Biochemist: What is the target, and where does the binder sit on it?

Structural biologist: It is a competence protein from Oceanobacillus, possibly just one domain of it. The site is a largely helical surface, flanked by loops, that mixes hydrophobic and polar side chains. The structures and binding outcomes here all come from computational prediction, and none is an experimental measurement.

Biochemist: The target sequence is: MENVYLVSQKTKAILLNDSNYYRSVVIEADSQLYLTHKAEDIINHSCIIYGATLEGRRGAVKKILKSMSKLPIAISSRNGIYMFPTASNKNKDCVWLAYHHIKDYFVHNEKTYVVFRDETGIYVNASISTIDSQMKRTSEVIVQLNRSILFGSGQTRWWYGKDMED

The starting design, a 71-residue minibinder, is: DNEGFRAFLVFAAAVYKLFKKDLTPEEVKELKSLMRKFTKAYDKDPDSPEFAKRFNELRSAIQKVVKRLEQ

In silico complex, binder last:
């Protein structure tokens, strides 16, 4: 596990790469990292480091969305890290996108272009309606997993809330 | 407390994205303003009473919107 990339707040996207040697490309702020591990292995490793397996996290999301495919993943709710795939994991054109980095998405040159909050972007091979759907599905996961922030069920560790009302 | 700040910003953005078609223009304006003030207060001093105030203001505005939409 020592040499496997850890998804972090800096991670904007993970692309699949069909080279025999470099199996994935991670996009961060000003760099691209060519990695020898597959995208799903990086995601699972990161999920484990943050406290539960990828499969366990999929179980929770399946219940929330009542869906079996293209599931968004709550990699770390504590750090606000959520990623979603643009296609099934069998599709070599699949890209994993970090929800918190996405500023906008639109059709450009007859393709879907995703703009990150640092004003950089990438083209993805998925329809605009697919990206919009995945953004909404990920938003629902985030809201459902964190409703207690709003209604006072004691999850105040996010924001110093336990004694701040005085 | 970078972790709590980012988690709450992501949560606020998710509420906005999920419900934006059902928000009034006034709700949109208020949420955008409160998110900006919350971010600014964090950048200035996350340990300040002002940051705590801005957090509670944003949380309350989101809570009101969610209650209205889930009735």
């Amino acid at each position: 596990m020592e040499n496997v990339y850890l998804v972090s707040q800096k991670t904007k996207a993970i692309l699949l790469n069909d080279s025999n040697y470099y199996r994935s490309v991670v996009i961060e702020a000003d760099s691209q990292l060519y990695l020898t591990h597959k995208a799903e292995d990086i995601i699972n490793h990161s999920c484990i480091i943050y406290g539960a397996t990828l499969e366990g996290r999929r179980g929770a999301v399946k219940k929330i969305l009542k869906s079996m495919s293209k599931l968004p993943i709550a990699i770390s709710s504590r750090n606000g890290i959520y990623m979603f795939p643009t296609a099934s994991n069998k599709n070599k054109d699949c890209v994993w996108l970090a929800y918190h980095h996405i500023k906008d998405y639109f059709v450009h040159n007859e393709k879907t272009y995703v703009v990150f909050r640092d004003e950089t972007g990438i083209y993805v091979n998925a329809s605009i309606s697919t990206i919009d759907s995945q953004m909404k599905r990920t938003s629902e996961v985030i809201v459902q997993l964190n409703r207690s922030i709003l209604f006072g069920s004691g999850q105040t560790r996010w924001w110093y809330g336990k004694d701040m009302e005085d | 407390d970078n972790e709590g700040f980012r988690a709450f910003l992501v949560f606020a953005a998710a509420v906005y994205k999920l419900f934006k078609k059902d928000l009034t223009p006034e709700e949109v304006k208020e949420l955008k303003s409160l998110m900006r003030k919350f971010t600014k207060a964090y950048d200035k001093d996350p340990d300040s009473p002002e940051f705590a105030k801005r957090f509670n203001e944003l949380r309350s505005a989101i809570q009101k919107v969610v209650k209205r939409l889930e009735q």

How do they meet?

Structural biologist: On the binder's first helix, V10, F11 and A14 lie against a target surface that includes Y99, I142 and V143. Its third helix covers the target's L150 and F151. Each design is compared with the template, meaning the best design so far, and all mutations are in the binder.

Biochemist: What happens with F8L/V10T/L18K?

Structural biologist: Predicted affinity falls. L8 gives up the phenylalanine's contacts with the target's I149 and W159. T10 keeps the target's Y82 and Y99 but loses G80, H100 and I142. K18 still lies against the target's E140 and V143, adding a salt bridge to E140. That gain apparently cannot offset the lost packing, though the mutations can't be judged separately.

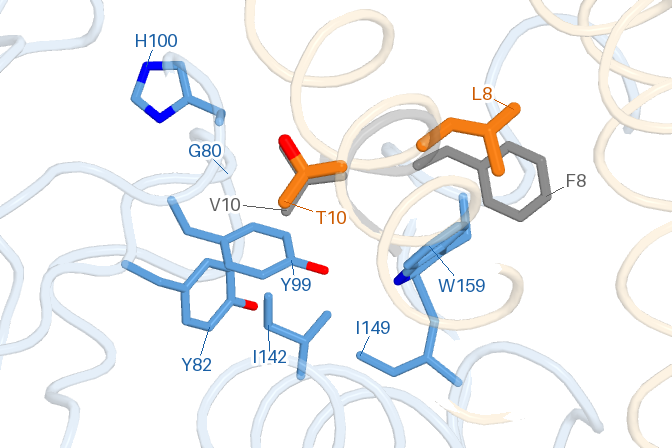
V10T and F8L, with old side chains in gray, new ones in orange, and target residues including Y82, Y99, I149 and W159 in blue. Dashes in these pictures mark polar contacts in a single prediction; some don't hold up in repeat predictions, and the text doesn't count them.

Biochemist: And A14L/D47N?

Structural biologist: Predicted affinity falls steeply, and the binder adopts a different pose. A14 nestles against the target's Y99, S139 and I142, whereas L14 ends up by V143 and L150. Binder position 47, in a loop, has no lasting contact either way, so I suspect leucine is too bulky for the alanine's space.

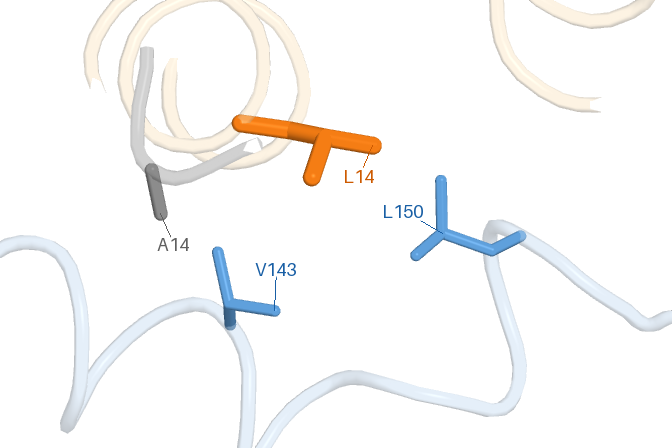
A14L with the target's V143 and L150, the old binder overlaid on the new pose.

Biochemist: What about G4I/F5Y/V10L?

Structural biologist: That lowers predicted affinity. I4 reaches the target's R157 and W158, Y5 loses a glancing contact with its W159, and L10 has the same neighbours as valine. Elsewhere, binder Q63 slips off target F151. These contacts don't single out a cause.

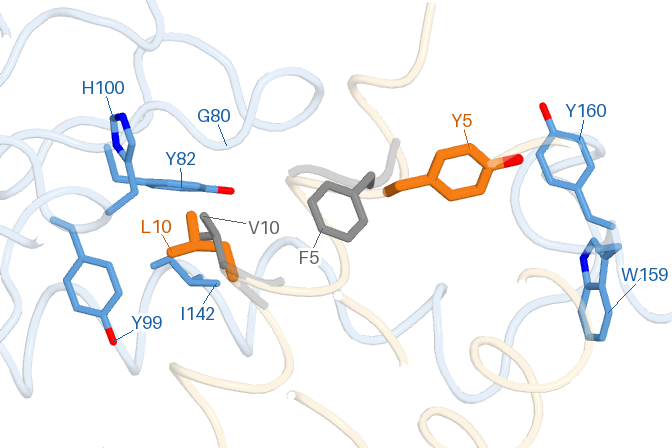
V10L and F5Y with target residues including Y82, Y99, H100 and W159.

Biochemist: What does F11H/E70Q do?

Structural biologist: Predicted affinity falls sharply, and no pose can be placed reliably. In the template, F11 lies among the target's I142, V143, N146, I149 and L150, while E70 forms a salt bridge with its R147. Histidine puts a polar ring into a mostly hydrophobic patch, and glutamine removes the charge. Either could contribute.

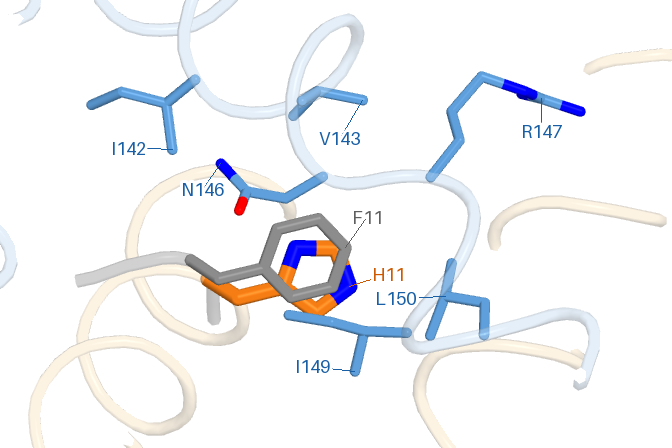
F11H overlaid on the template's pose, with target residues including I142, V143, I149 and L150.

Biochemist: How does G4Q/K17R fare?

Structural biologist: Predicted affinity rises, so this becomes the template. Where glycine only grazes the target's W159, Q4 rests against W158 and W159 and hydrogen-bonds to the W158 backbone. K17's hydrogen bond to target Y105, salt bridge with D132 and contact with S139 give way to R17 lying against Y99 and M135 and bonding to the I102 backbone. Both new side chains combine packing with hydrogen bonding, and either may be responsible.

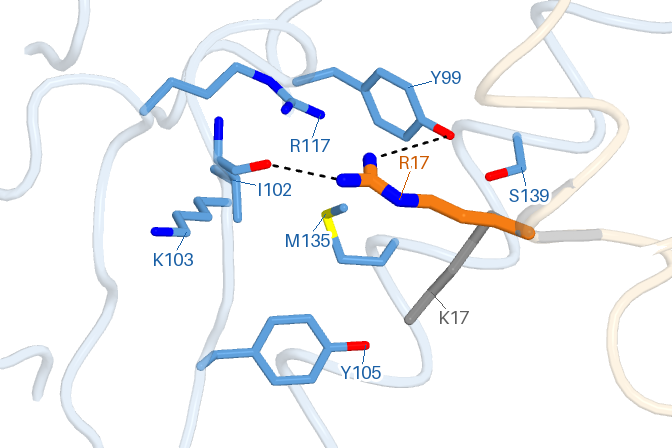
K17R with target residues including Y99, I102, Y105 and M135.

Biochemist: And Q4R/F11H on that template?

Structural biologist: There is a large fall in predicted affinity, with a shift in pose. R4 leaves the target's tryptophans for Y160 and R78, bringing two positive charges together. H11 hydrogen-bonds to target Y82 and keeps I142 and N146, but loses V143, I149 and L150. Binder F8 and V10 shed contacts too. Both designs containing H11 fare badly, suggesting this patch dislikes polarity, although neither isolates it.

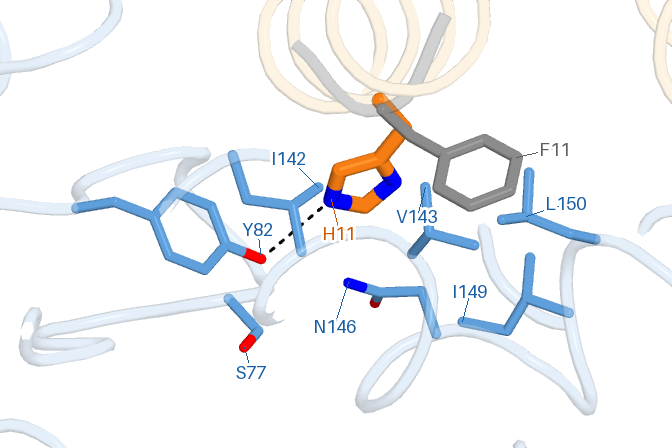
F11H with target residues including Y82, I142, N146 and L150.

Biochemist: What about F5I alone?

Structural biologist: Predicted affinity falls. F5 only brushes the target's W159, and I5 holds no contact. That small difference hardly explains the result; perhaps the ring also supports the binder's own fold.

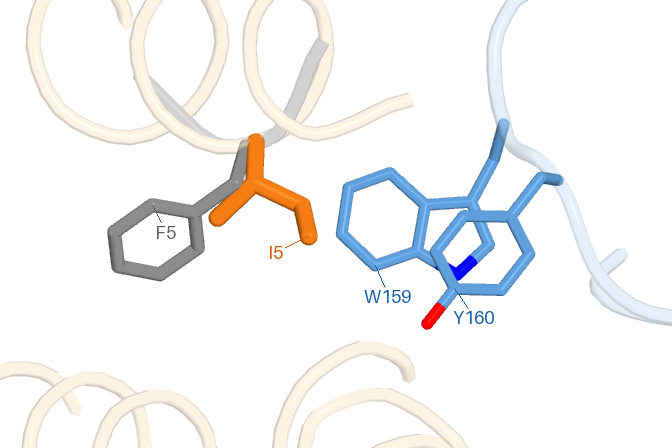
F5I with the target's W159 and Y160.

Biochemist: What comes of Q4E/V10L/F11M?

Structural biologist: A fall in predicted affinity. E4 loses glutamine's hydrogen bond and packing at the target's W158 and W159. L10 again keeps valine's neighbours. M11 retains the target's I142, N146 and L150 but not V143 or I149, and binder A14 loses target Y99. Thinner packing is a plausible cause, but I can't assign it to one mutation.

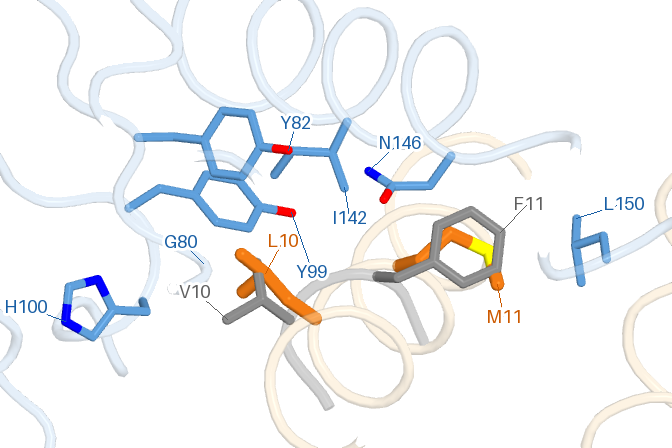
V10L and F11M with target residues including Y99, I142, N146 and L150.

Biochemist: How about D1N/R6H/K20R?

Structural biologist: Predicted affinity rises, and all three mutations enter the template. R6 packs and hydrogen-bonds with the target's Q9. H6 keeps that packing, adds G80 and H100, and bonds to the G80 backbone. Binder positions 1 and 20 have no lasting contact before or after, so the compact histidine ring is the likeliest contributor, though it isn't tested alone. Elsewhere, binder N2 gains target Q9 and binder V15 gains V143, while binder Q4, F51 and F55 come away from the target's tryptophans.

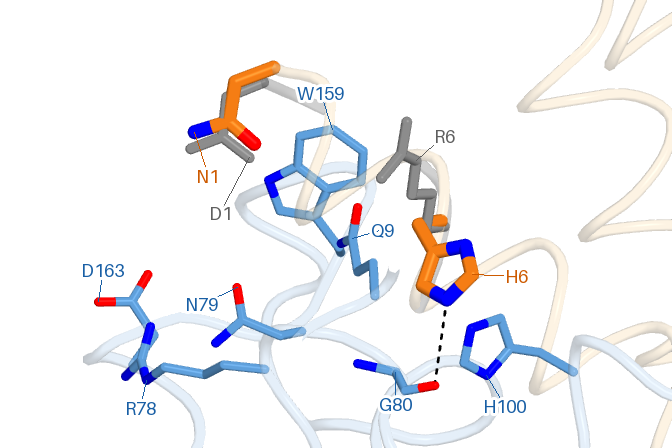
R6H and D1N with target residues including Q9, G80 and H100.

Biochemist: What does Q4A do?

Structural biologist: Predicted affinity is essentially unchanged, and the template stays. Q4 has no persistent contact in this template, while A4 touches the target's W158, and binder N2 loses its bond to target Q9. Glutamine seems dispensable in this background.

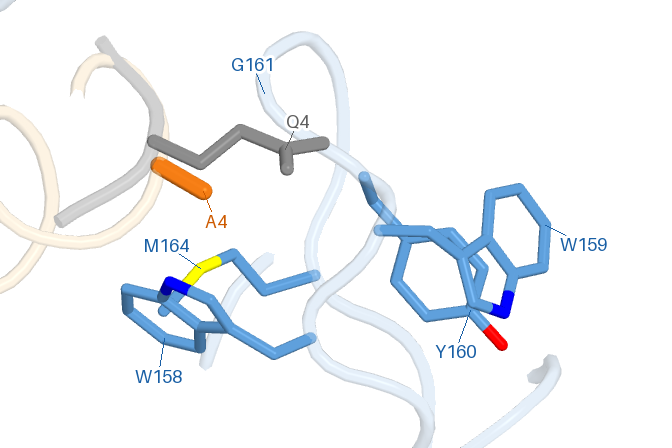
Q4A with target residues including W158, W159 and Y160.

Biochemist: And F38V, in the second helix?

Structural biologist: Predicted affinity falls. Neither side chain holds a target contact here. Binder Q4 and F55 regain the target's tryptophans and binder N2 loses target Q9, which offers no clear explanation. The smaller valine may leave a gap between the binder's helices.

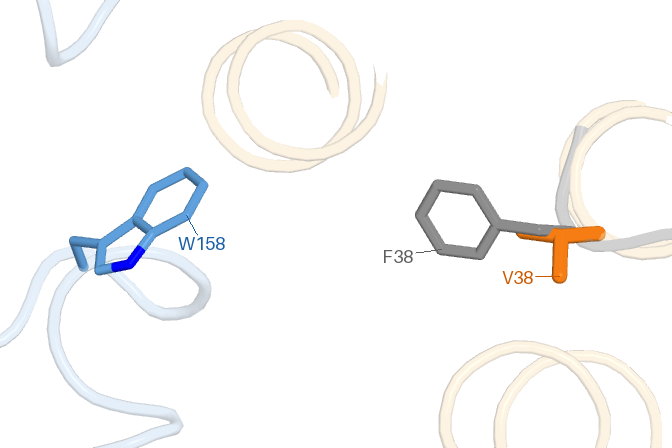
F38V with the target's W158.

Biochemist: What happens with F11L?

Structural biologist: Predicted affinity holds about level, so the template keeps F11. Leucine reaches the same target residues: I142, V143, N146, I149 and L150. Binder Q4, F51 and F55 regain the target's tryptophans, while binder V66 loses L150. Position 11 apparently needs no aromatic ring, provided a hydrophobic side chain spans the patch.

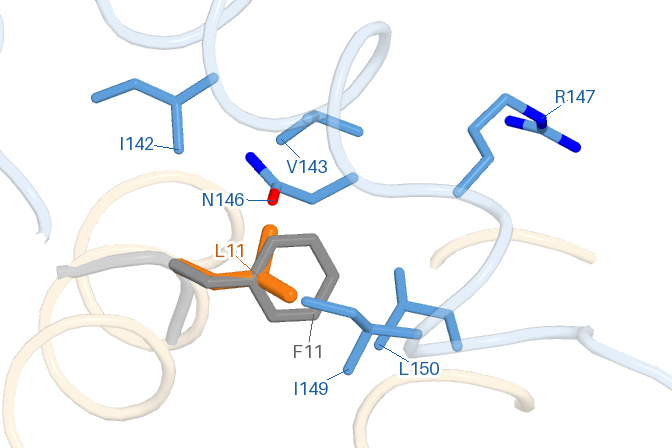
F11L with target residues including I142, V143, I149 and L150.

Biochemist: And A14E?

Structural biologist: Predicted affinity falls a long way, leaving no trustworthy pose. Glutamate would have to fit both extra bulk and a charge where alanine meets the target's Y99, S139 and I142. Together with the leucine result, this suggests there is room only for a small side chain.

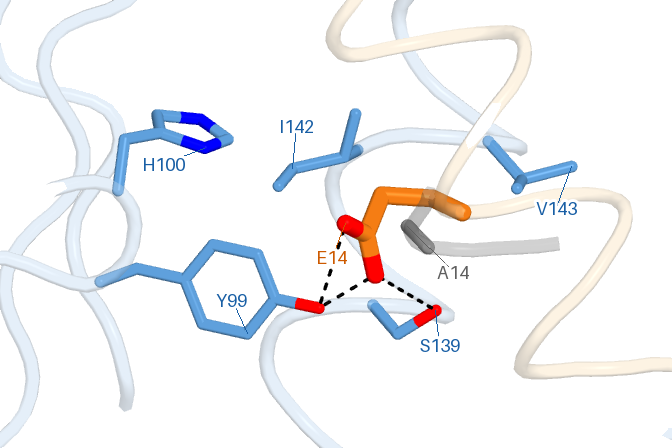
A14E with target residues including Y99, S139 and I142.

Biochemist: What about F51Y/F55R/I62A, in the third helix?

Structural biologist: Predicted affinity falls heavily. I62 rests on the target's L150, which alanine scarcely reaches. Binder positions 51 and 55 have no lasting target contact before or after, but more polar residues there could unsettle the fold. Binder H6 and R59 also lose backbone hydrogen bonds to target G80 and I149, respectively. Lost packing and a disturbed fold could both be involved.

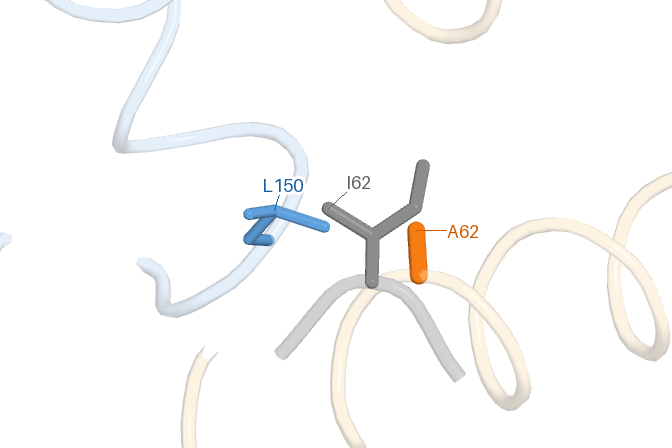
I62A with the target's L150.

Biochemist: How does F11V/Q63E fare?

Structural biologist: Here predicted affinity falls. The shorter V11 misses the target's V143 and I149, just as methionine does. E63 still touches target F151, but lacks glutamine's amide to donate a hydrogen bond to the L150 backbone. Binder R59 also loses its backbone bonds to the target's I149 and L150. Either mutation could account for the fall.

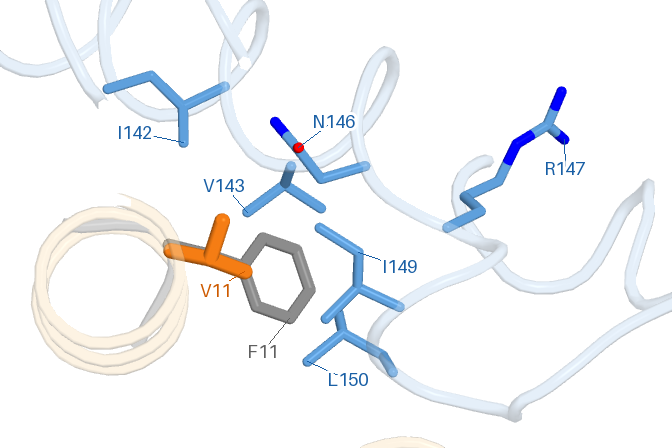
F11V with target residues including I142, V143, I149 and L150.

Biochemist: And L69V?

Structural biologist: Predicted affinity rises, making this the template. Neither leucine nor valine at this position, near the end of the third helix, stays in contact with the target. The contacts don't explain the gain, which may arise within the binder.

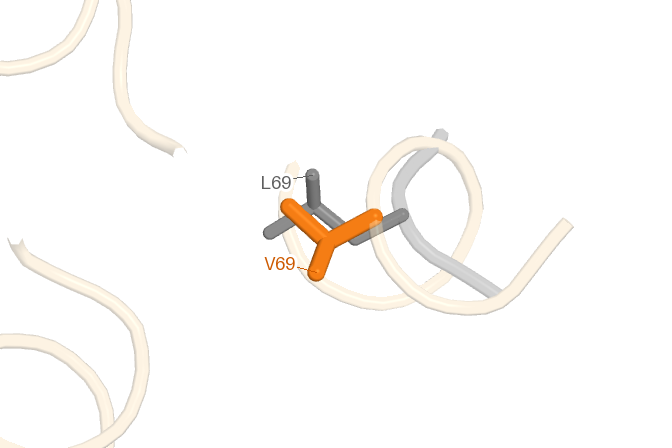
L69V, with no target residue close enough to be drawn.

Biochemist: Which design comes out best overall?

Structural biologist: That one, carrying D1N/G4Q/R6H/K17R/K20R/L69V. Its predicted affinity is far above the starting design's, and its interface is modelled with confidence. Its sequence is: NNEQFHAFLVFAAAVYRLFRKDLTPEEVKELKSLMRKFTKAYDKDPDSPEFAKRFNELRSAIQKVVKRVEQ

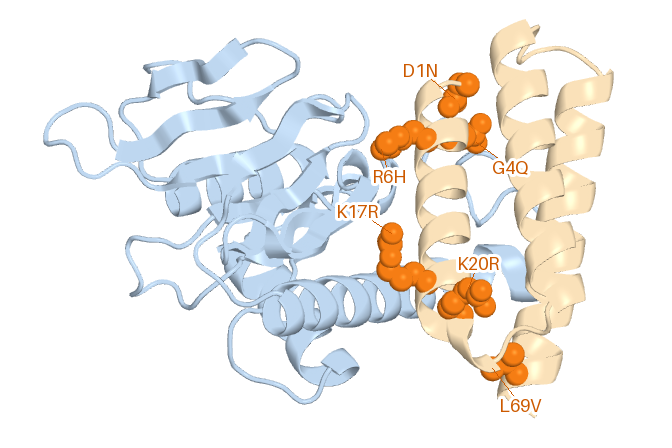
The whole final complex, with the target pale blue, the binder pale orange, and side chains that differ from the start as orange spheres.

Biochemist: So what does this target want from a binder?

Structural biologist: The predictions favor a closely fitting hydrophobic face on the first helix. Binder position 11 takes phenylalanine or leucine, spanning the target's I142, V143, I149 and L150. Position 14 favors a small alanine against the target's Y99 and S139. Binder F8 and V10 look worth keeping, although they are changed only in combination.

Around that face, the favored design has H6 bonding to the target's G80 backbone and R17 by its Y99 and M135, while position 4 accepts glutamine or alanine. On the third helix, binder I62 and V66 cover the target's L150, R59 and Q63 donate hydrogen bonds to the backbone there, and E70 pairs with target R147. Valine is favored over leucine at binder position 69.

The predictions argue against bulk or charge at binder position 14 and, less directly, against polar or short side chains at 11 and trimming I62. They also favor keeping binder F5 and F38, even though these make little direct contact with the target.